The target is a biotin/lipoyl-containing protein from Pseudonocardia, or possibly one domain of it. The site in question is a largely acidic surface of strands and adjoining loops, and the binder is a nanobody of 122 residues.

Target sequence: MAETPIRMPKLSMTMEEGEFADWLVAPGDTVTKGTPLAVVLTDKVEMEIESEVTGTVTRLTAAEGDVVPVGGPLGYVDATDEDGLGDLDDLLS

Starting nanobody: QVQLAESGGGLVQAGGSLRLSCAASGRLDSFLYIGWFRQAPGKERDFVAGIFSRTGSTYYADSVKGRFTITRDNYKNTLYLQMDSLKPEDTAVYYCKGVYYDDSSDKFQDVWGQGTLVTVSS

The two are predicted to dock like this:
């Protein structure tokens, strides 16, 4: 399985966890780097989580109200291109 | 607590248009974010479109981009969803949702409307 996890980011210097609010995407959606994927709630504000990869959303595991530690997985993307030197799928073909 | 009430749903032919309204009982701009979700029969509830107060940005689900437009009127305390080029796949109950921070409880609170049914016939 070549899935890339979507992880709870550290959104402030003191943050240890965040509350998951909503997905902005559904399984099967195509996303690119910078696409807003989800809303999380921390420090009395909302923040969006953006995709760090280009690919297809495969699984959404976090649900509304879940408290997830920084670095914890929220969902998964089947990445077609990772940050770095180029299109990973082209290298494998 | 601000309450939300949707209206504007109904039966429409494919290719048609509808405009949904979500009336707030108080200040719409008190929400951290507010938006539309929909639930088709037998399916999970999906994000449709939203507005975030901090950035002012609007976001759309991939399935509705270019066809739906979210707007708000903070004077009338009403959120709108203009739905154009409707498809049978858009048939669902549409919900308005807002999230705010409640200082008295020190918690984030969700507010949902009751939903309005949109049926798109072929």
């Amino acid at each position: 399985m070549a899935e890339t996890p979507i992880r709870m980011p550290k959104l402030s210097m003191t943050m240890e966890e965040g509350e998951f609010a909503d997905w902005l995407v559904a399984p099967g959606d195509t996303v690119t780097k910078g696409t807003p994927l989800a809303v999380v709630l921390t420090d009395k504000v909302e923040m969006e989580i953006e995709s760090e990869v280009t690919g297809t959303v495969t699984r959404l595991t976090a649900a509304e109200g879940d408290v997830v530690p920084v670095g914890g997985p929220l969902g998964y993307v089947d990445a077609t291109d990772e940050d770095g030197l180029g299109d990973l799928d082209d290298l494998l073909s | 607590q601000v309450q939300l009430a949707e209206s504007g749903g109904g039966l429409v032919q494919a290719g048609g248009s509808l405009r949904l309204s979500c009336a707030a009982s108080g200040r719409l701009d008190s929400f951290l974010y507010i938006g539309w979700f929909r639930q088709a029969p037998g399916k999970e509830r999906d994000f449709v479109a939203g507005i975030f107060s901090r950035t002012g940005s609007t976001y759309y689900a991939d399935s509705v981009k270019g066809r739906f437009t979210i707007t708000r009127d903070n004077y009338k305390n009403t959120l709108y969803l203009q739905m154009d080029s409707l498809k049978p796949e858009d048939t669902a109950v549409y919900y308005c949702k807002g999230v705010y921070y409640d200082d008295s409880s020190d918690k984030f609170q969700d507010v949902w409307g009751q939903g309005t049914l949109v049926t798109v016939s072929s």

Residues are numbered sequentially along each chain, not by an antibody numbering scheme. Every structure and binding outcome here is computed, and none is measured.

On the target, the acidic D22, E46, E48 and E64 lie among the nonpolar L24, P36, V39, L41 and V45. The starting nanobody meets them with all three CDR loops and part of its framework: F37 and F47 rest against the target's D22 and L24, and K97 in CDR3 forms salt bridges with its D22 and E64. Every mutation is in the nanobody, and each mutant is compared with the working design, the best found so far.

The first mutant is F52L, in CDR2, where the phenylalanine lies against the target's V39 and E46. For the F52L variant, predicted affinity declines. The mutant cannot be placed on the target with confidence, so its contacts are unknown. Leucine is still hydrophobic, but it may not cover the surface that a flat ring does.

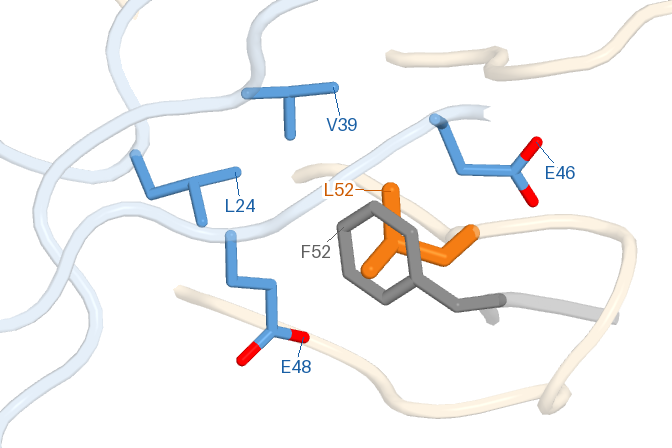
F52L near the target's V39 and E46, with the old side chain gray, the new one orange and target residues blue. The close-ups each come from a single predicted structure, whose polar contacts are dashed; the text follows the consensus of the predictions, so the two can differ.

L32N alters a CDR1 leucine that only grazes the target's K44 and E46. Under L32N, modelled binding is much worse, and no reliable bound arrangement emerges. So light a contact hardly explains the loss. The leucine may also support the shape of its loop, a job poorly suited to a polar amide.

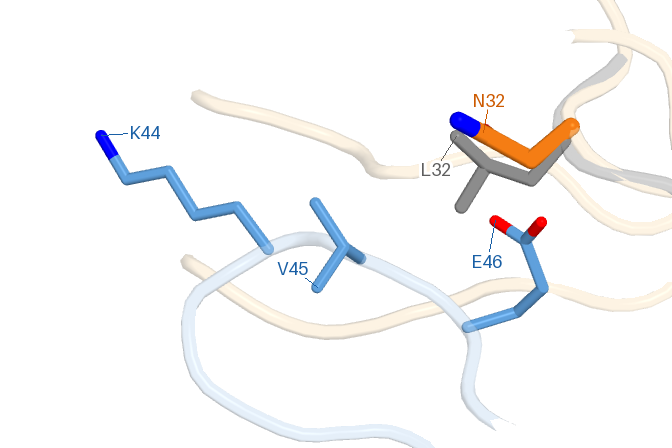
L32N, laid onto the earlier pose, near the target's K44, V45 and E46.

L32A replaces the same leucine, beside the target's K44 and E46, with a small nonpolar residue. With L32A, the binder likely ranks far below the working design in predicted binding. Its placement is again uncertain. Alanine introduces no polar group, which suggests that side-chain bulk matters here too.

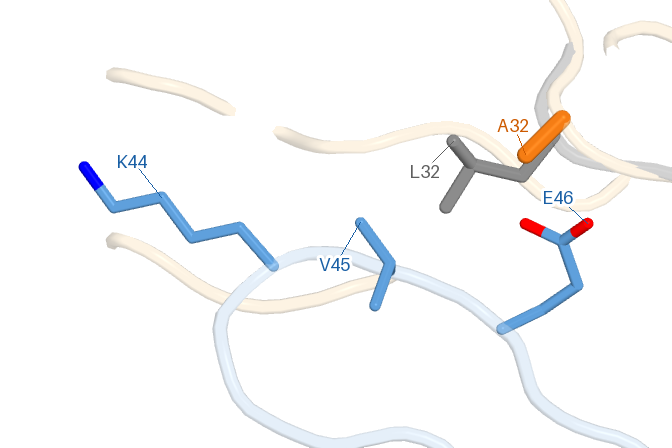
L32A, laid onto the earlier pose, near the target's K44, V45 and E46.

S53G removes a CDR2 side chain that brushes the target's E46. It would seem that S53G leaves predicted affinity much lower. No dependable model of the complex results. Glycine allows the backbone more freedom and may loosen the loop that presents F52 and R54.

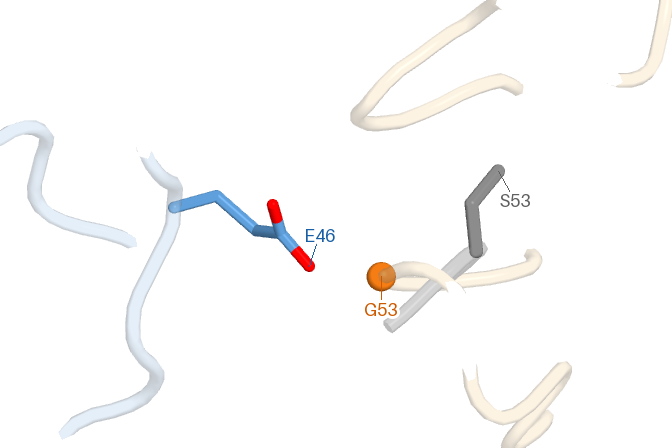
S53G, laid onto the earlier pose, near the target's E46.

R54K changes a CDR2 arginine that forms salt bridges with the target's E46 and E48 and a hydrogen bond to the backbone of E46. The predicted affinity of R54K is severely compromised, and its position on the target is unresolved. Lysine keeps the charge, so charge alone appears insufficient. Arginine's broad guanidinium group can donate hydrogen bonds to several partners at once, an arrangement that a single amino group struggles to copy.

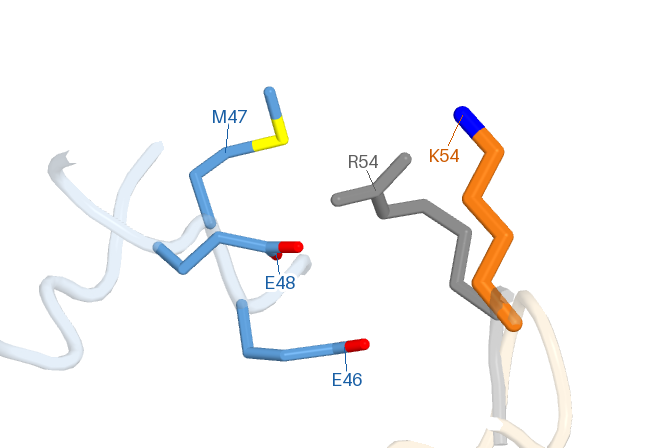
R54K, laid onto the earlier pose, near the target's E46, M47 and E48.

R54E reverses the charge of that same partner of the target's E46 and E48. Swapped into the working design, R54E greatly impairs predicted binding. The modelling settles on no trustworthy complex. Glutamate, like lysine, lacks the guanidinium group, and it would probably be repelled by the target's carboxylates as well.

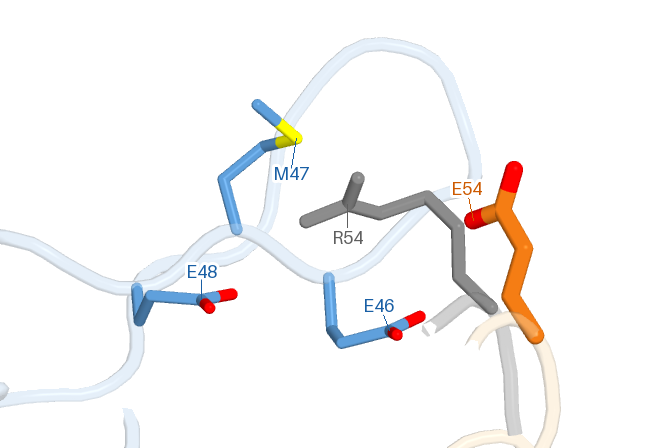
R54E, laid onto the earlier pose, near the target's E46, M47 and E48.

L28I exchanges a CDR1 leucine, which has no lasting contact with the target, for its isomer. For the L28I variant, predicted affinity improves, and this mutant becomes the working design. The isoleucine makes no lasting contact either, and the nanobody's Y59 loses a hydrogen bond to the target's E48. The contacts therefore do not explain the gain, although branching closer to the backbone might steady the loop.

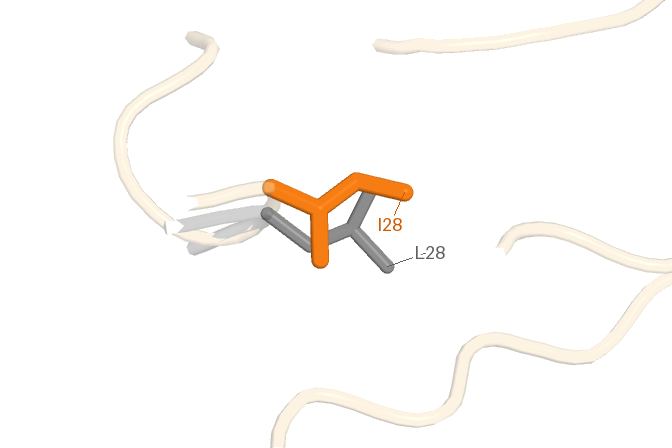
L28I, with no target residue close enough to be drawn.

F52L is now made on the L28I background, where the phenylalanine rests against the target's V39. Under F52L, computed binding is much worse, with no reliable placement on the target. The same mutation has cost something on both backgrounds, strengthening the inference that the ring matters.

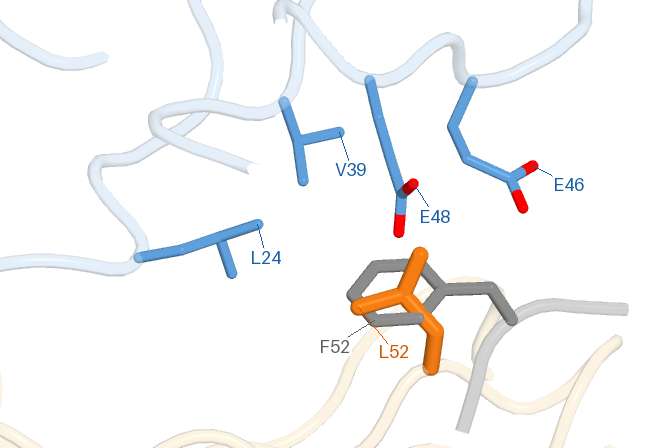
F52L near the target's L24, V39, E46 and E48.

Y101F removes the hydroxyl from a CDR3 tyrosine that lies against the target's K44. With Y101F, the binder likely ranks below the working design in predicted binding. The phenylalanine still lies against K44, so the contacts offer no clear reason. The hydroxyl may suit a partly exposed position beside a charged residue.

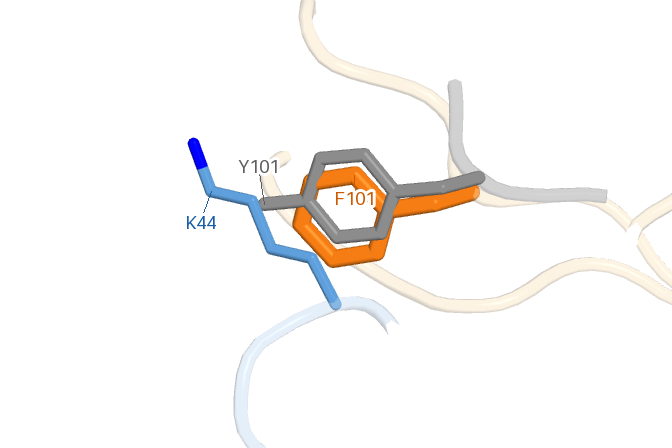
Y101F beside the target's K44.

I34M changes a CDR1 isoleucine that makes no persistent contact with the target. It would seem that I34M leaves predicted affinity far lower. The bound arrangement becomes uncertain, and no direct contact accounts for that. This position commonly points into a nanobody's core, where a longer, more flexible methionine could disturb the neighboring Y33.

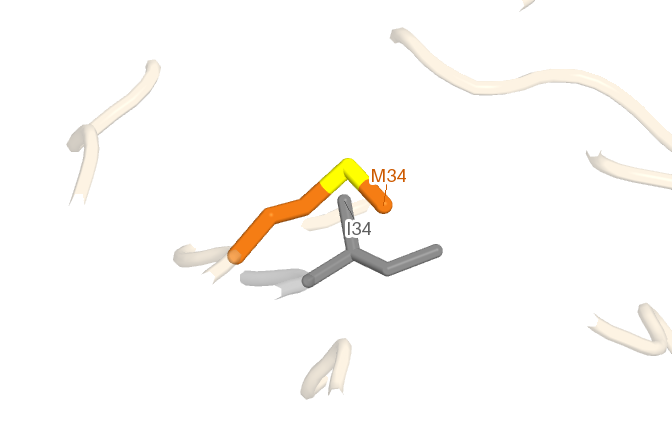
I34M, with no target residue close enough to be drawn.

L32N is also made on the L28I background, where the leucine lightly touches the target's K44, V45 and E46. Predicted affinity for this mutant is badly compromised, and the complex cannot be modelled with confidence. As before, a smaller, polar side chain seems unable to stand in for leucine.

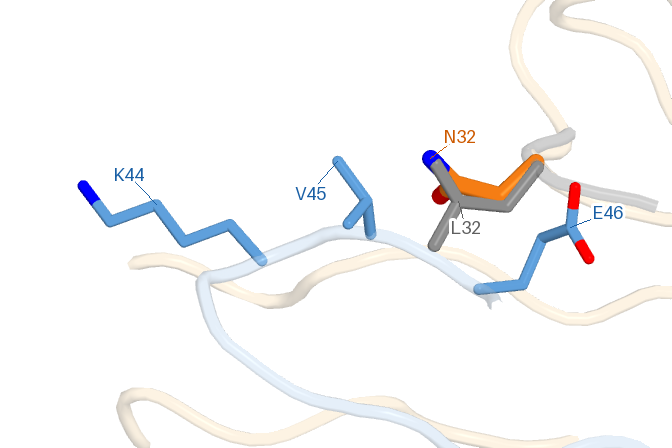
L32N, laid onto the earlier pose, near the target's K44, V45 and E46.

F108V shrinks a CDR3 phenylalanine that nestles against the target's L41, T42, K44 and V45. Swapped into the working design, F108V sharply impairs modelled binding. No convincing docked structure remains. Valine is probably too short to span this patch, where the ring can cover both nonpolar side chains and the hydrocarbon stem of a lysine.

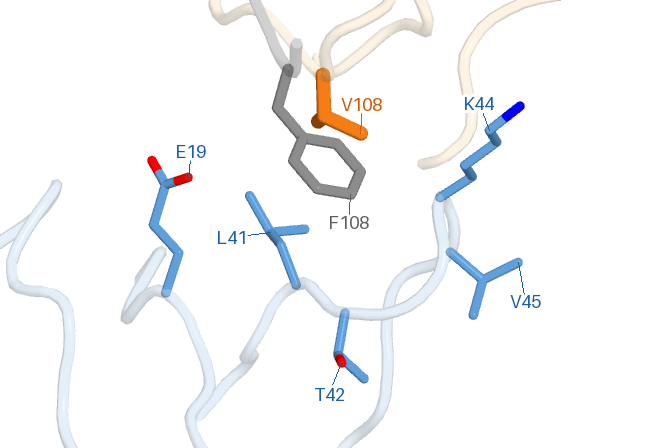
F108V, laid onto the earlier pose, near the target's L41, T42, K44 and V45.

F52M puts a flexible, sulfur-containing chain in place of the ring over the target's V39. For the F52M variant, predicted affinity declines steeply, and its binding geometry is left in doubt. Taken with leucine, methionine suggests that this position needs a flat, rigid shape as well as hydrophobicity.

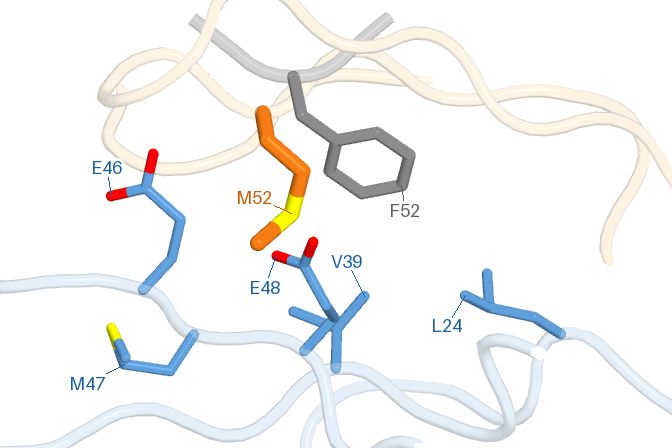
F52M near the target's V39, E46 and E48.

Y33W enlarges a CDR1 tyrosine that donates a hydrogen bond to the target's D22 and fits against A21, D22, V39 and E46. Under Y33W, predicted binding is far worse. The mutant has no well-defined position on the target. Tryptophan lacks the hydroxyl, and its larger ring system may not fit the space, though this mutant cannot separate the two effects.

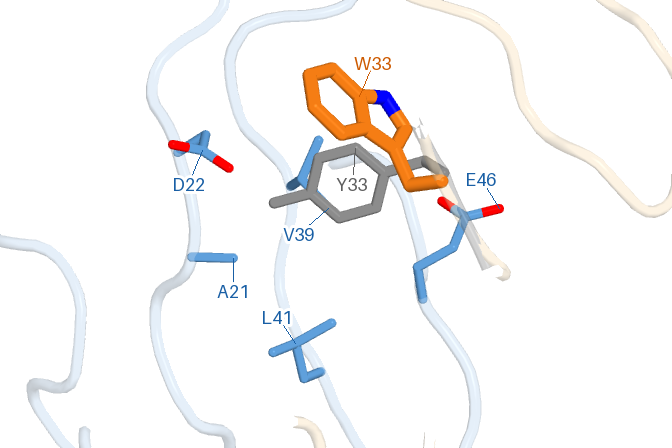
Y33W, laid onto the earlier pose, near the target's A21, D22, V39 and E46.

L32V shortens the leucine that skims the target's K44, V45 and E46. With L32V, the binder likely ranks below the working design in predicted binding. Valine still grazes K44 and E46 but no longer reaches V45, and the nanobody's Y33 loses its contact with E46. The penalty is milder than for alanine or asparagine, consistent with a need for nonpolar bulk that valine partly meets.

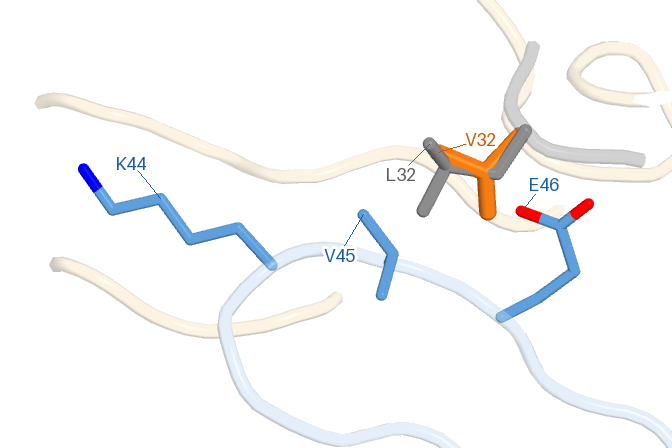
L32V near the target's K44, V45 and E46.

D110S changes a CDR3 aspartate that sits close to the like charge of the target's E64. It would seem that D110S leaves predicted affinity much higher, and the mutation joins L28I in the working design. The serine forms a hydrogen bond to E64. The likely reason for the gain is that a small, neutral donor both removes a repulsion and supplies an attraction.

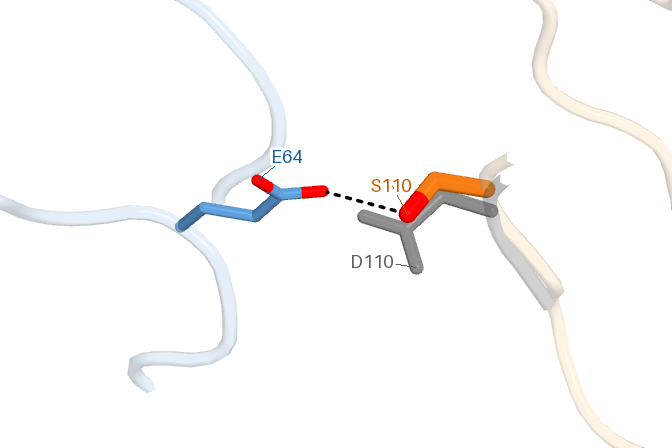
D110S beside the target's E64.

V99I adds a carbon to a CDR3 valine that rests against the target's L41. The predicted affinity of V99I is heavily compromised. Isoleucine makes only glancing contact with the target's A21, D22 and L41. The nanobody's R54 gains a contact with V45, but its Y33 loses the hydrogen bond to D22 and its packing against D22 and V39. The extra bulk appears to crowd the interface and dislodge the tyrosine.

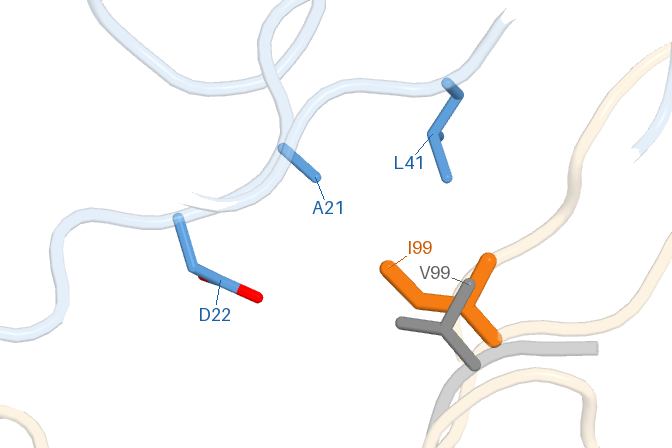
V99I near the target's A21, D22 and L41.

The best design overall is L28I+D110S. It is predicted to bind far better than the starting nanobody, with moderate confidence in the modelled interface.

Final nanobody: QVQLAESGGGLVQAGGSLRLSCAASGRIDSFLYIGWFRQAPGKERDFVAGIFSRTGSTYYADSVKGRFTITRDNYKNTLYLQMDSLKPEDTAVYYCKGVYYDDSSDKFQSVWGQGTLVTVSS

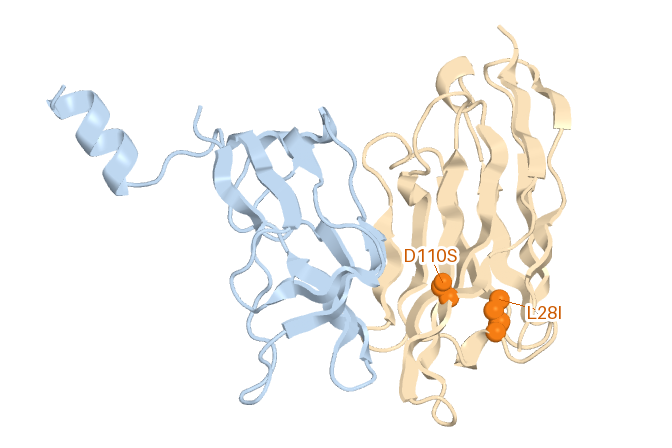
The final complex, with the target pale blue, the nanobody pale orange and the side chains that differ from the start as orange spheres.

Against this target, the predictions favor a binder that answers carboxylates with positive charge or hydrogen-bond donors. Arginine at nanobody position 54 engages the target's E46 and E48, tyrosine at 33 bonds to D22, and serine at 110 bonds to E64. The nanobody's K97 also bridges D22 and E64, though no mutant tests it. Acidic side chains facing these groups are best avoided. The nanobody's D62 remains near the target's D29, a similar pairing that is untested.

On the nonpolar surfaces, the predictions favor a close match of shape: phenylalanine at 52 over the target's V39, phenylalanine at 108 across L41 to V45, valine at 99 against L41, and leucine at 32 beside V45. Tyrosine is preferred to phenylalanine at 101, next to the target's K44. Away from close contact, they favor isoleucine at 28 and 34 and serine over glycine at 53, perhaps to hold the loops in place. The changes to avoid are replacing the rings at 52 and 108 with nonaromatic chains, shrinking 32, enlarging 33 or 99, and treating lysine as a substitute for arginine at 54.